# Fitting a nanobody to the strands and loops of a phage tail protein

A binder for this site on the Klausavirus minor tail protein faced a mixed chemical problem. Tryptophan, isoleucine and methionine offered greasy surface along the strands, while aspartates, lysine and arginine lay close by. Covering the greasy patches meant also accommodating charged groups that would otherwise be surrounded by water.

The target, possibly a single domain of the protein: MKAKREPRTFDFRETYWGHNFSVHGVPTKKNPGKWKRGKFTGWTISTPRPQPGDRMIWQTKLGHIVAKITHVDPYRDPQDMAKVKGRILERVRE

The starting nanobody: QVQLVESGGGLVQAGDSLRLSCAASGLTFGADLMGWFRQAPGREREFVASIFSNGNGYYGTDSVKGRFAISRDNAKNTMYLQMNSLKPEDTAVYYCAADSPDSENPEYQYWGQGTQVTVSS

All structures here, and all gains, losses and ties, were computed rather than measured. Each step mutated the parent, meaning the best nanobody so far. Residues are numbered sequentially along each chain, without an antibody numbering scheme.

## The binding loops around Trp43 and Lys83

The first step put valine in place of Ala31, aspartate in place of Pro101 and aspartate in place of Glu107. The original residues had touched target His24, touched Trp43 and formed a salt bridge with Arg76, respectively. The variant ranked lower and was dropped. With no reliable model of the complex, the loss could not be traced to any one mutation.

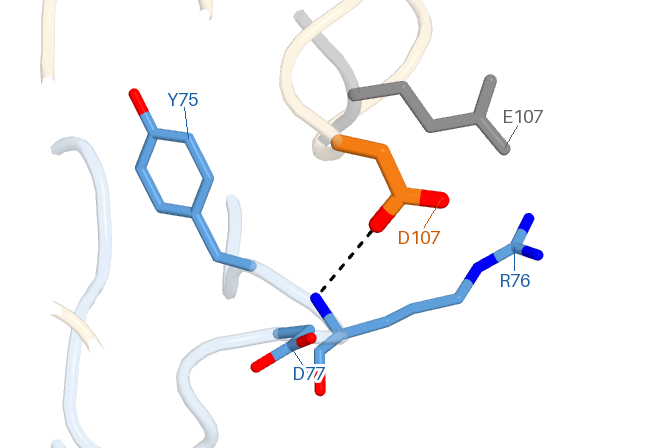
Aspartate in place of Glu107 near target Tyr75, Arg76 and Asp77, with the old side chain gray, the new one orange and the target's residues blue. Here and below, any dashes link polar atoms that lie close in one sampled model; the text follows the consensus of the predictions, so the two can differ.

Next came methionine in place of Phe52, whose ring lay against target Ser22, Trp43, Ile45 and Met81, and glutamate in place of Ser100, whose backbone hydrogen-bonded to Lys83. The pair was predicted to be damaging. Its placement was uncertain, though a flexible methionine may have filled that broad patch less well than a ring.

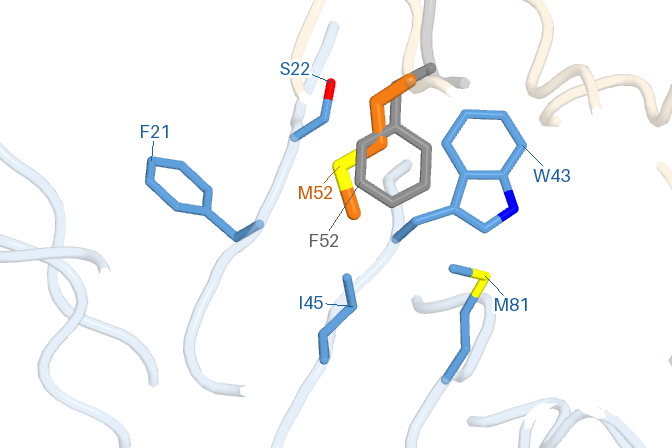
Methionine in place of Phe52, with target Phe21, Ser22, Trp43, Ile45 and Met81.

The third step put aspartate in place of Asn54, asparagine in place of Ser103 and lysine in place of Asn105. Asn54 had grazed target Phe21 and Ser22, Ser103 had a backbone hydrogen bond to Lys83, and Asn105 had only brushed that lysine. The modelled interaction got stronger, and this became the parent. Asp54 found no lasting partner, but the backbones of both Asn103 and Lys105 bonded to Lys83. Binder Pro106 also settled against target Pro74 and Tyr75, and Phe52 reached Phe21. A better-seated CDR3 loop was a plausible explanation, though no mutation could be credited alone.

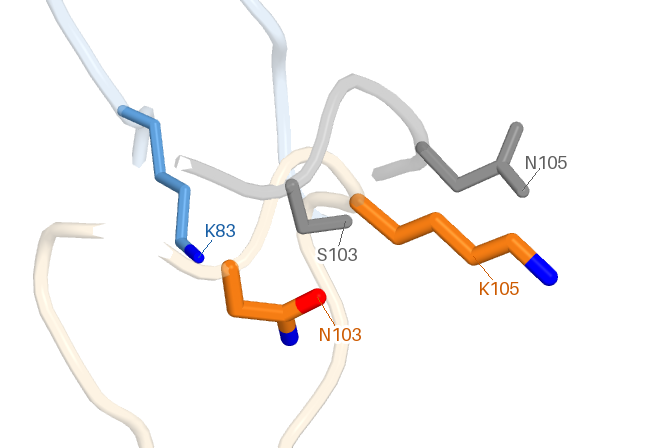
Asparagine in place of Ser103 and lysine in place of Asn105, beside target Lys83.

Isoleucine in place of Pro101 was then tried by itself. The proline had rested on target His24 and Trp43. This mutation was predicted to be advantageous and was carried forward. Isoleucine kept the Trp43 contact and traded His24 for Thr41 and Gly42, suggesting that its branched hydrocarbon covered this strand better than proline's compact ring.

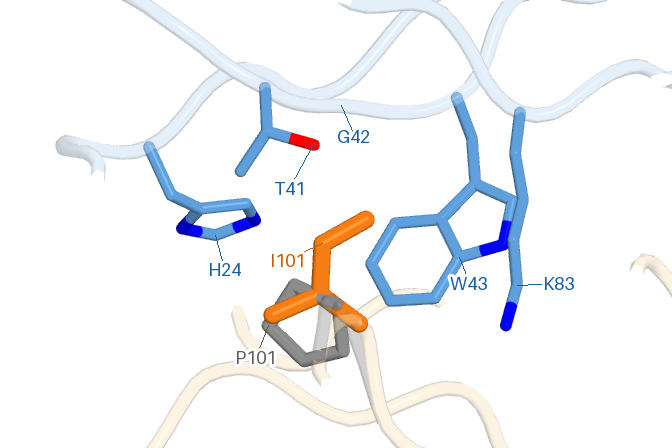
Isoleucine in place of Pro101, with target His24, Thr41, Gly42, Trp43 and Lys83.

The fifth step combined proline in place of Leu33, which touched target Trp43 and Met81, with aspartate in place of Asn103, a backbone partner of Lys83. The result was far inferior by the score, and no dependable pose emerged. Proline could have shortened the hydrophobic reach or strained the backbone, but the new negative charge might also have contributed.

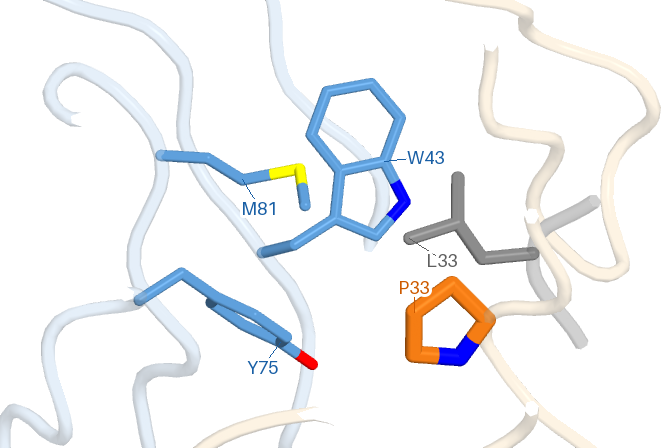
Proline in place of Leu33, near target Trp43, Tyr75 and Met81.

## The rim, from Asp80 to His24

Binder Tyr58 lay against target Ile45, Pro78 and Asp80 and hydrogen-bonded to that aspartate. Phenylalanine in place of Tyr58 was tested with phenylalanine in place of Ile101, on the Thr41 to Trp43 strand, and serine in place of Asn103, beside Lys83. This variant was predicted to bind much worse and could not be placed with confidence. Removing the tyrosine hydroxyl, a natural partner for a carboxylate, was one possible cause.

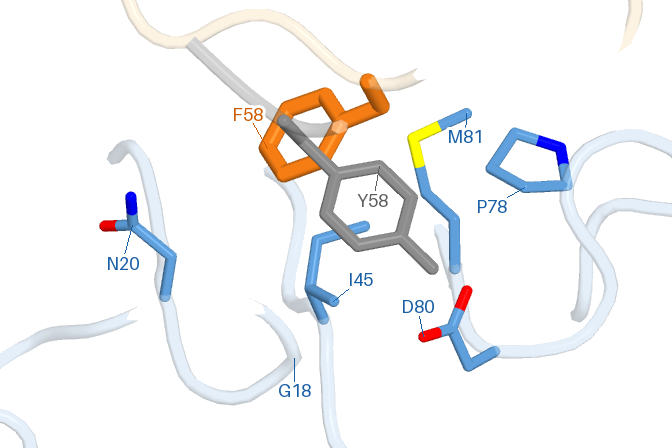
Phenylalanine in place of Tyr58, with target Gly18, Asn20, Ile45, Pro78, Asp80 and Met81.

In CDR1, the next step put tyrosine in place of Phe29, which had no regular contact with the target, and asparagine in place of Ala31, which touched His24. The mutations were predicted to be tolerated, with essentially no change, and the parent stayed. Tyr29 remained unengaged, Asn31 hydrogen-bonded to target His24, and binder Tyr58 reached Trp17. The new bond may simply have replaced bonds to water.

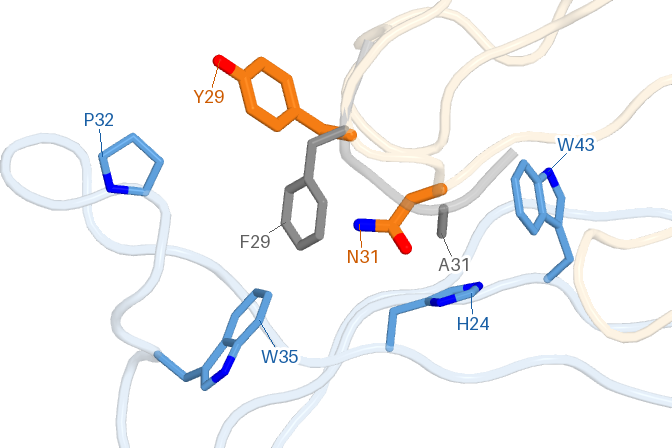
Asparagine in place of Ala31 and tyrosine in place of Phe29, with target His24, Pro32, Trp35 and Trp43.

The eighth step introduced histidine in place of Tyr59, phenylalanine in place of Ile101 and tyrosine in place of Asn103. Their predecessors had contacted target Trp17, the Thr41 to Trp43 strand and Lys83, respectively. The modelled interaction got weaker. Tyr103 preserved the backbone bond, and Phe101 spread to target His24 and Pro27 while leaving Gly42. His59 moved to Ile45 and bonded to Asp80, while binder Tyr58 lost its own bond to that aspartate. The new contacts apparently did not repay the rearrangement.

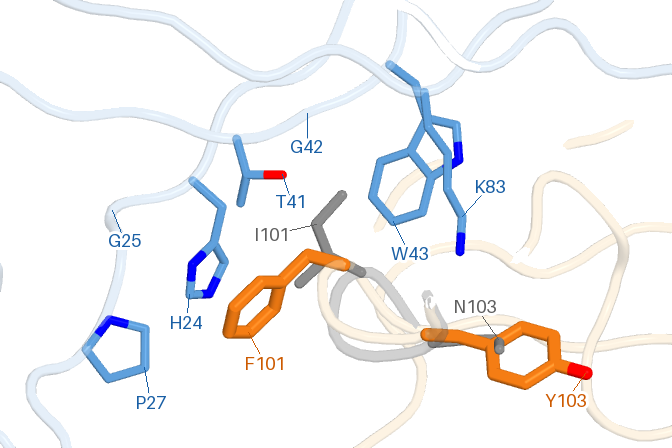
Phenylalanine in place of Ile101 and tyrosine in place of Asn103, with target His24, Pro27, Thr41, Trp43 and Lys83.

## CDR3 along the Tyr75 loop

Glycine in place of Pro106 removed a ring that sat on target Asp73, Pro74 and Tyr75. This single mutation ranked lower. Glycine made a backbone hydrogen bond to Asp73, but the ring's packing was gone, and binder Leu33 shifted from target Met81 to Tyr75. Proline probably supplied both a nonpolar surface and useful stiffness.

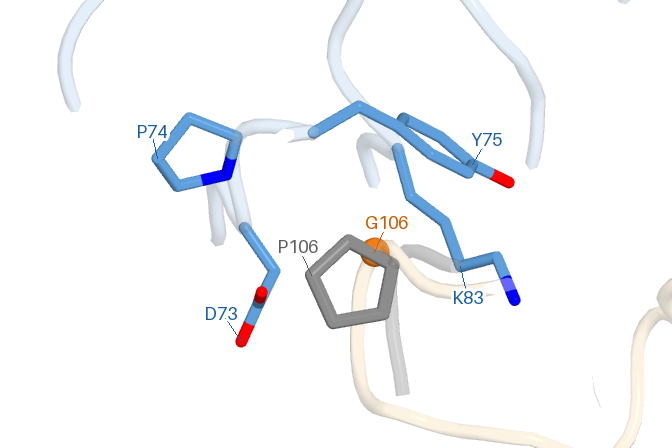
Glycine in place of Pro106, beside target Asp73, Pro74, Tyr75 and Lys83.

The tenth step paired proline in place of Glu104, which formed a salt bridge with target Lys85, with phenylalanine in place of Tyr108, which leaned on Tyr75. The design was superior by the score and became the parent. Pro104 only skimmed target Asp73, and Phe108 stayed on Tyr75. Binder Asp32 now touched Trp43, while Ile101 took over the His24 contact from Ala31. Loop stiffening or a more hydrophobic ring might have outweighed the lost salt bridge, but the mutations were not tested separately.

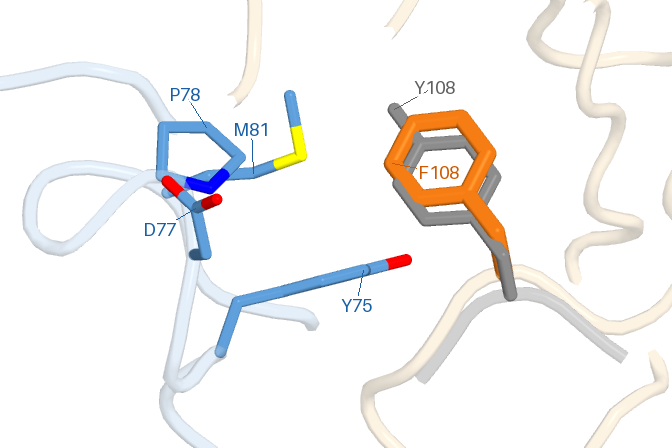
Phenylalanine in place of Tyr108, with target Tyr75, Asp77, Pro78 and Met81.

## The Trp43 and Met81 patch and its surroundings

Glycine in place of Leu33 stripped away the side chain that spanned target Trp43 and Met81. On its own, this was predicted to be severely damaging. Gly33 hardly reached Trp43, and binder Phe47 lost its backbone bond to target Asp77. Although binder Phe108 picked up Met81, the leucine had probably filled a space that its neighbours could not.

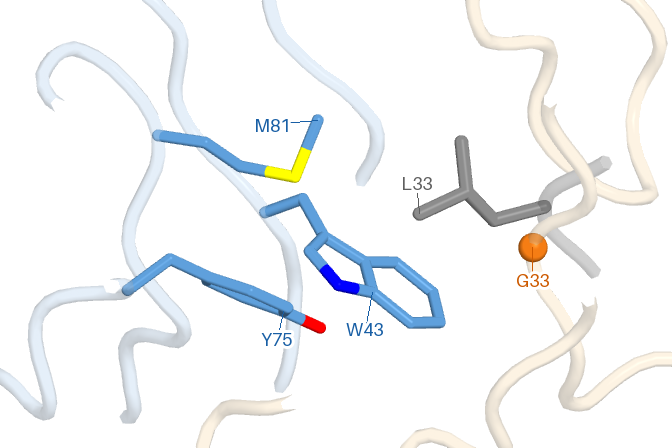
Glycine in place of Leu33, near target Trp43, Tyr75 and Met81.

The twelfth step put isoleucine in place of Leu33, on that same patch, phenylalanine in place of Tyr59, on target Trp17, and serine in place of Asp99. The aspartate had hydrogen-bonded to target Tyr75 and formed a salt bridge with Lys83. The variant ranked far lower. Ile33 and Phe59 retained their partners, but Ser99 lost both polar links, and hydrogen bonds from binder Phe47, Tyr58 and Ser100 disappeared. That made the missing carboxylate the leading suspect.

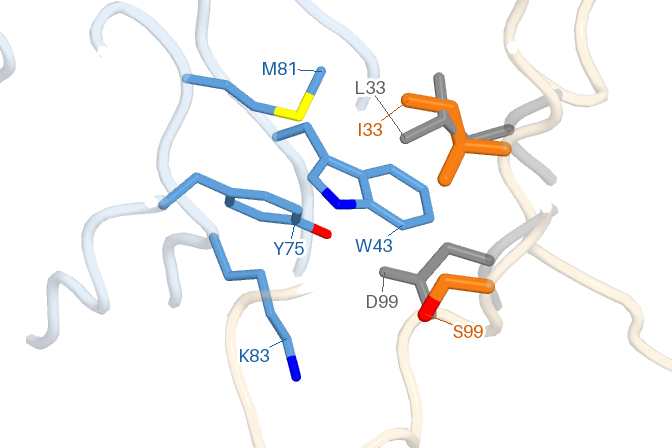
Isoleucine in place of Leu33 and serine in place of Asp99, with target Trp43, Tyr75, Met81 and Lys83.

Tryptophan in place of Leu33 came next, alongside leucine in place of Asn56. Leu33 still covered target Trp43 and Met81, whereas Asn56 just grazed Asn20 and Phe21. Predicted binding was much worse, and the model gave no trustworthy arrangement. The large indole may have crowded the patch, though Leu56 could not be cleared of blame.

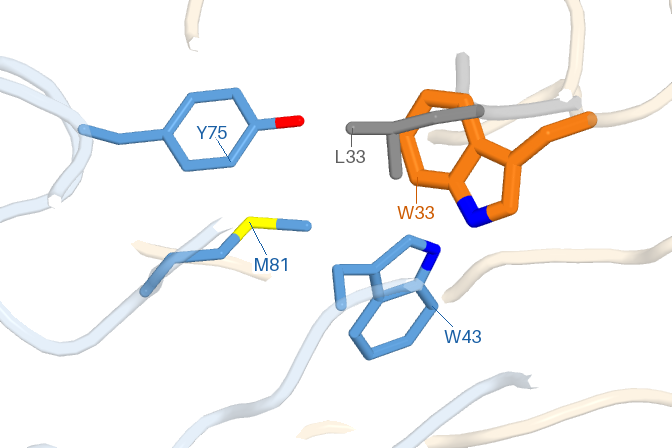
Tryptophan in place of Leu33, near target Trp43, Tyr75 and Met81.

## CDR2 and CDR3 across the strands

The fourteenth step used leucine in place of Tyr58, phenylalanine in place of Tyr59 and phenylalanine in place of Ile101. Tyr58 had touched target Gly18, Ile45 and Pro78 and bonded to Asp80, Tyr59 had touched Trp17, and Ile101 had covered His24 and Thr41 through Trp43. The combination was inferior by the score. Phe101 extended to target Lys83 and Lys85, and binder Glu107 paired with Arg76. However, Leu58 lost Pro78 and Asp80, and Phe59 made only glancing contact. The losses in CDR2 seemed to outweigh the gains in CDR3.

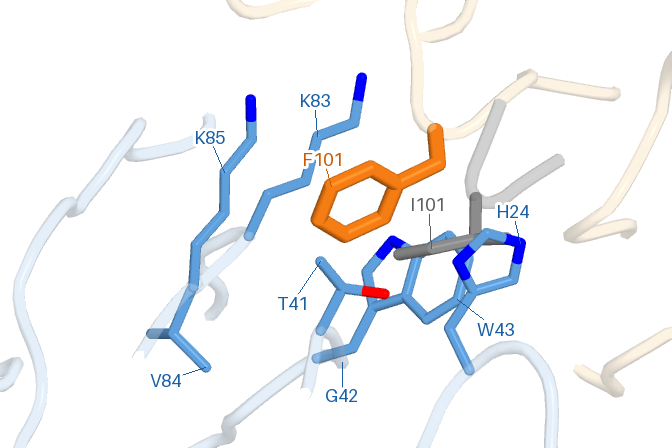
Phenylalanine in place of Ile101, with target His24, Thr41, Gly42, Trp43, Lys83 and Lys85.

Another step restored starting residues: proline in place of Ile101, asparagine in place of Lys105 and tyrosine in place of Phe108. The outgoing residues had contacted the target's His24 and Thr41 to Trp43 surface, Lys83 and Tyr75, respectively. The modelled interaction got much weaker. Asn105 and Tyr108 kept those contacts, but Pro101 touched only Trp43, and binder Leu33 lost Met81. This agreed with the earlier benefit of isoleucine alone, although all three reversions could have contributed.

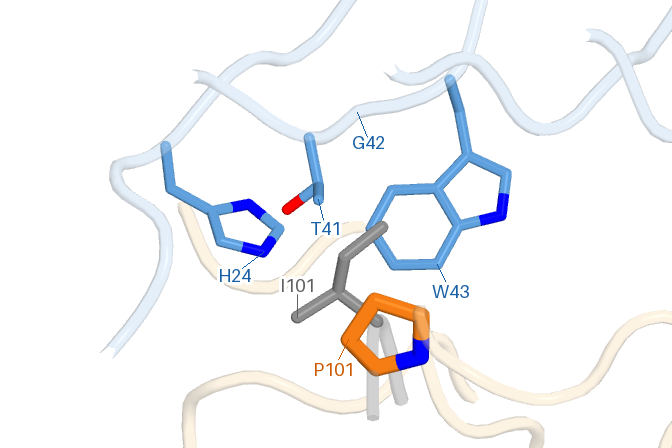
Proline in place of Ile101, with target His24, Thr41, Gly42 and Trp43.

The sixteenth step put tyrosine in place of Gly57, whose backbone bonded to target Asn20, and threonine in place of Asp99, the partner of Tyr75 and Lys83. It ranked far below the parent. Tyr57 kept the backbone bond, but Thr99 merely brushed Trp43, and the backbones of binder Ser100 and Lys105 let go of Lys83. As with serine, a neutral residue at position 99 seemed unable to hold the surrounding polar network together.

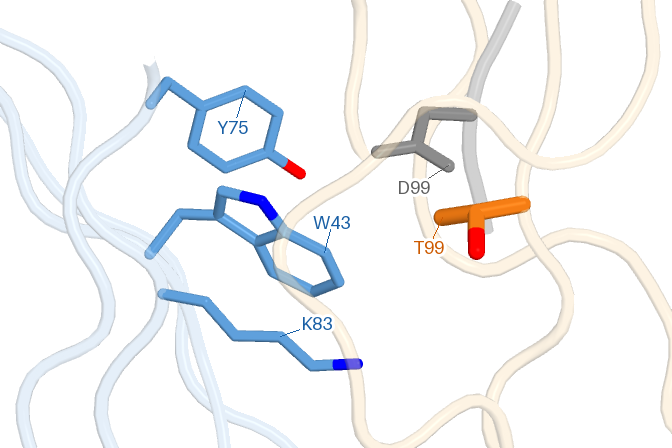
Threonine in place of Asp99, with target Trp43, Tyr75 and Lys83.

## What the site favored

The best design came from the tenth step and carried Asp54, Ile101, Asn103, Pro104, Lys105 and Phe108. It ranked far above the starting nanobody, and its interface was predicted with confidence.

Its sequence: QVQLVESGGGLVQAGDSLRLSCAASGLTFGADLMGWFRQAPGREREFVASIFSDGNGYYGTDSVKGRFAISRDNAKNTMYLQMNSLKPEDTAVYYCAADSIDNPKPEFQYWGQGTQVTVSS

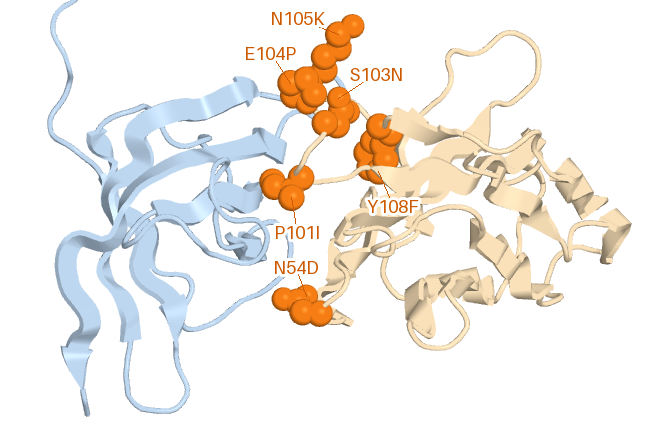
The whole final complex, with the target pale blue, the binder pale orange and side chains that differ from the start as orange spheres.

The predictions favored a fitted hydrophobic cover for target Trp43 and its neighbours, supplied by leucine at binder position 33, an aromatic ring at 52 and isoleucine at 101. Along the target's Tyr75 loop, they favored proline at 106 and retained an aromatic ring at 108. The clearest evidence concerned positions 33, 101 and 106, each of which was mutated alone.

The preferred polar arrangement had binder Asp99 linking target Tyr75 and Lys83, with the backbone at positions 100, 103 and 105 also holding that lysine. Binder Tyr58 supplied both a ring for target Ile45 and Pro78 and a hydroxyl for Asp80, while Tyr59 covered Trp17.

The predictions argued against glycine at 33 or 106. Less directly, they disfavored other replacements for Leu33, removing the charge at 99, giving up Phe52 or Tyr58, and putting phenylalanine at 101. An extra hydrogen bond at the rim brought no computed gain, while a design that surrendered a salt bridge to target Lys85 still ranked higher. The models favored keeping the central packing and the network around Lys83 intact.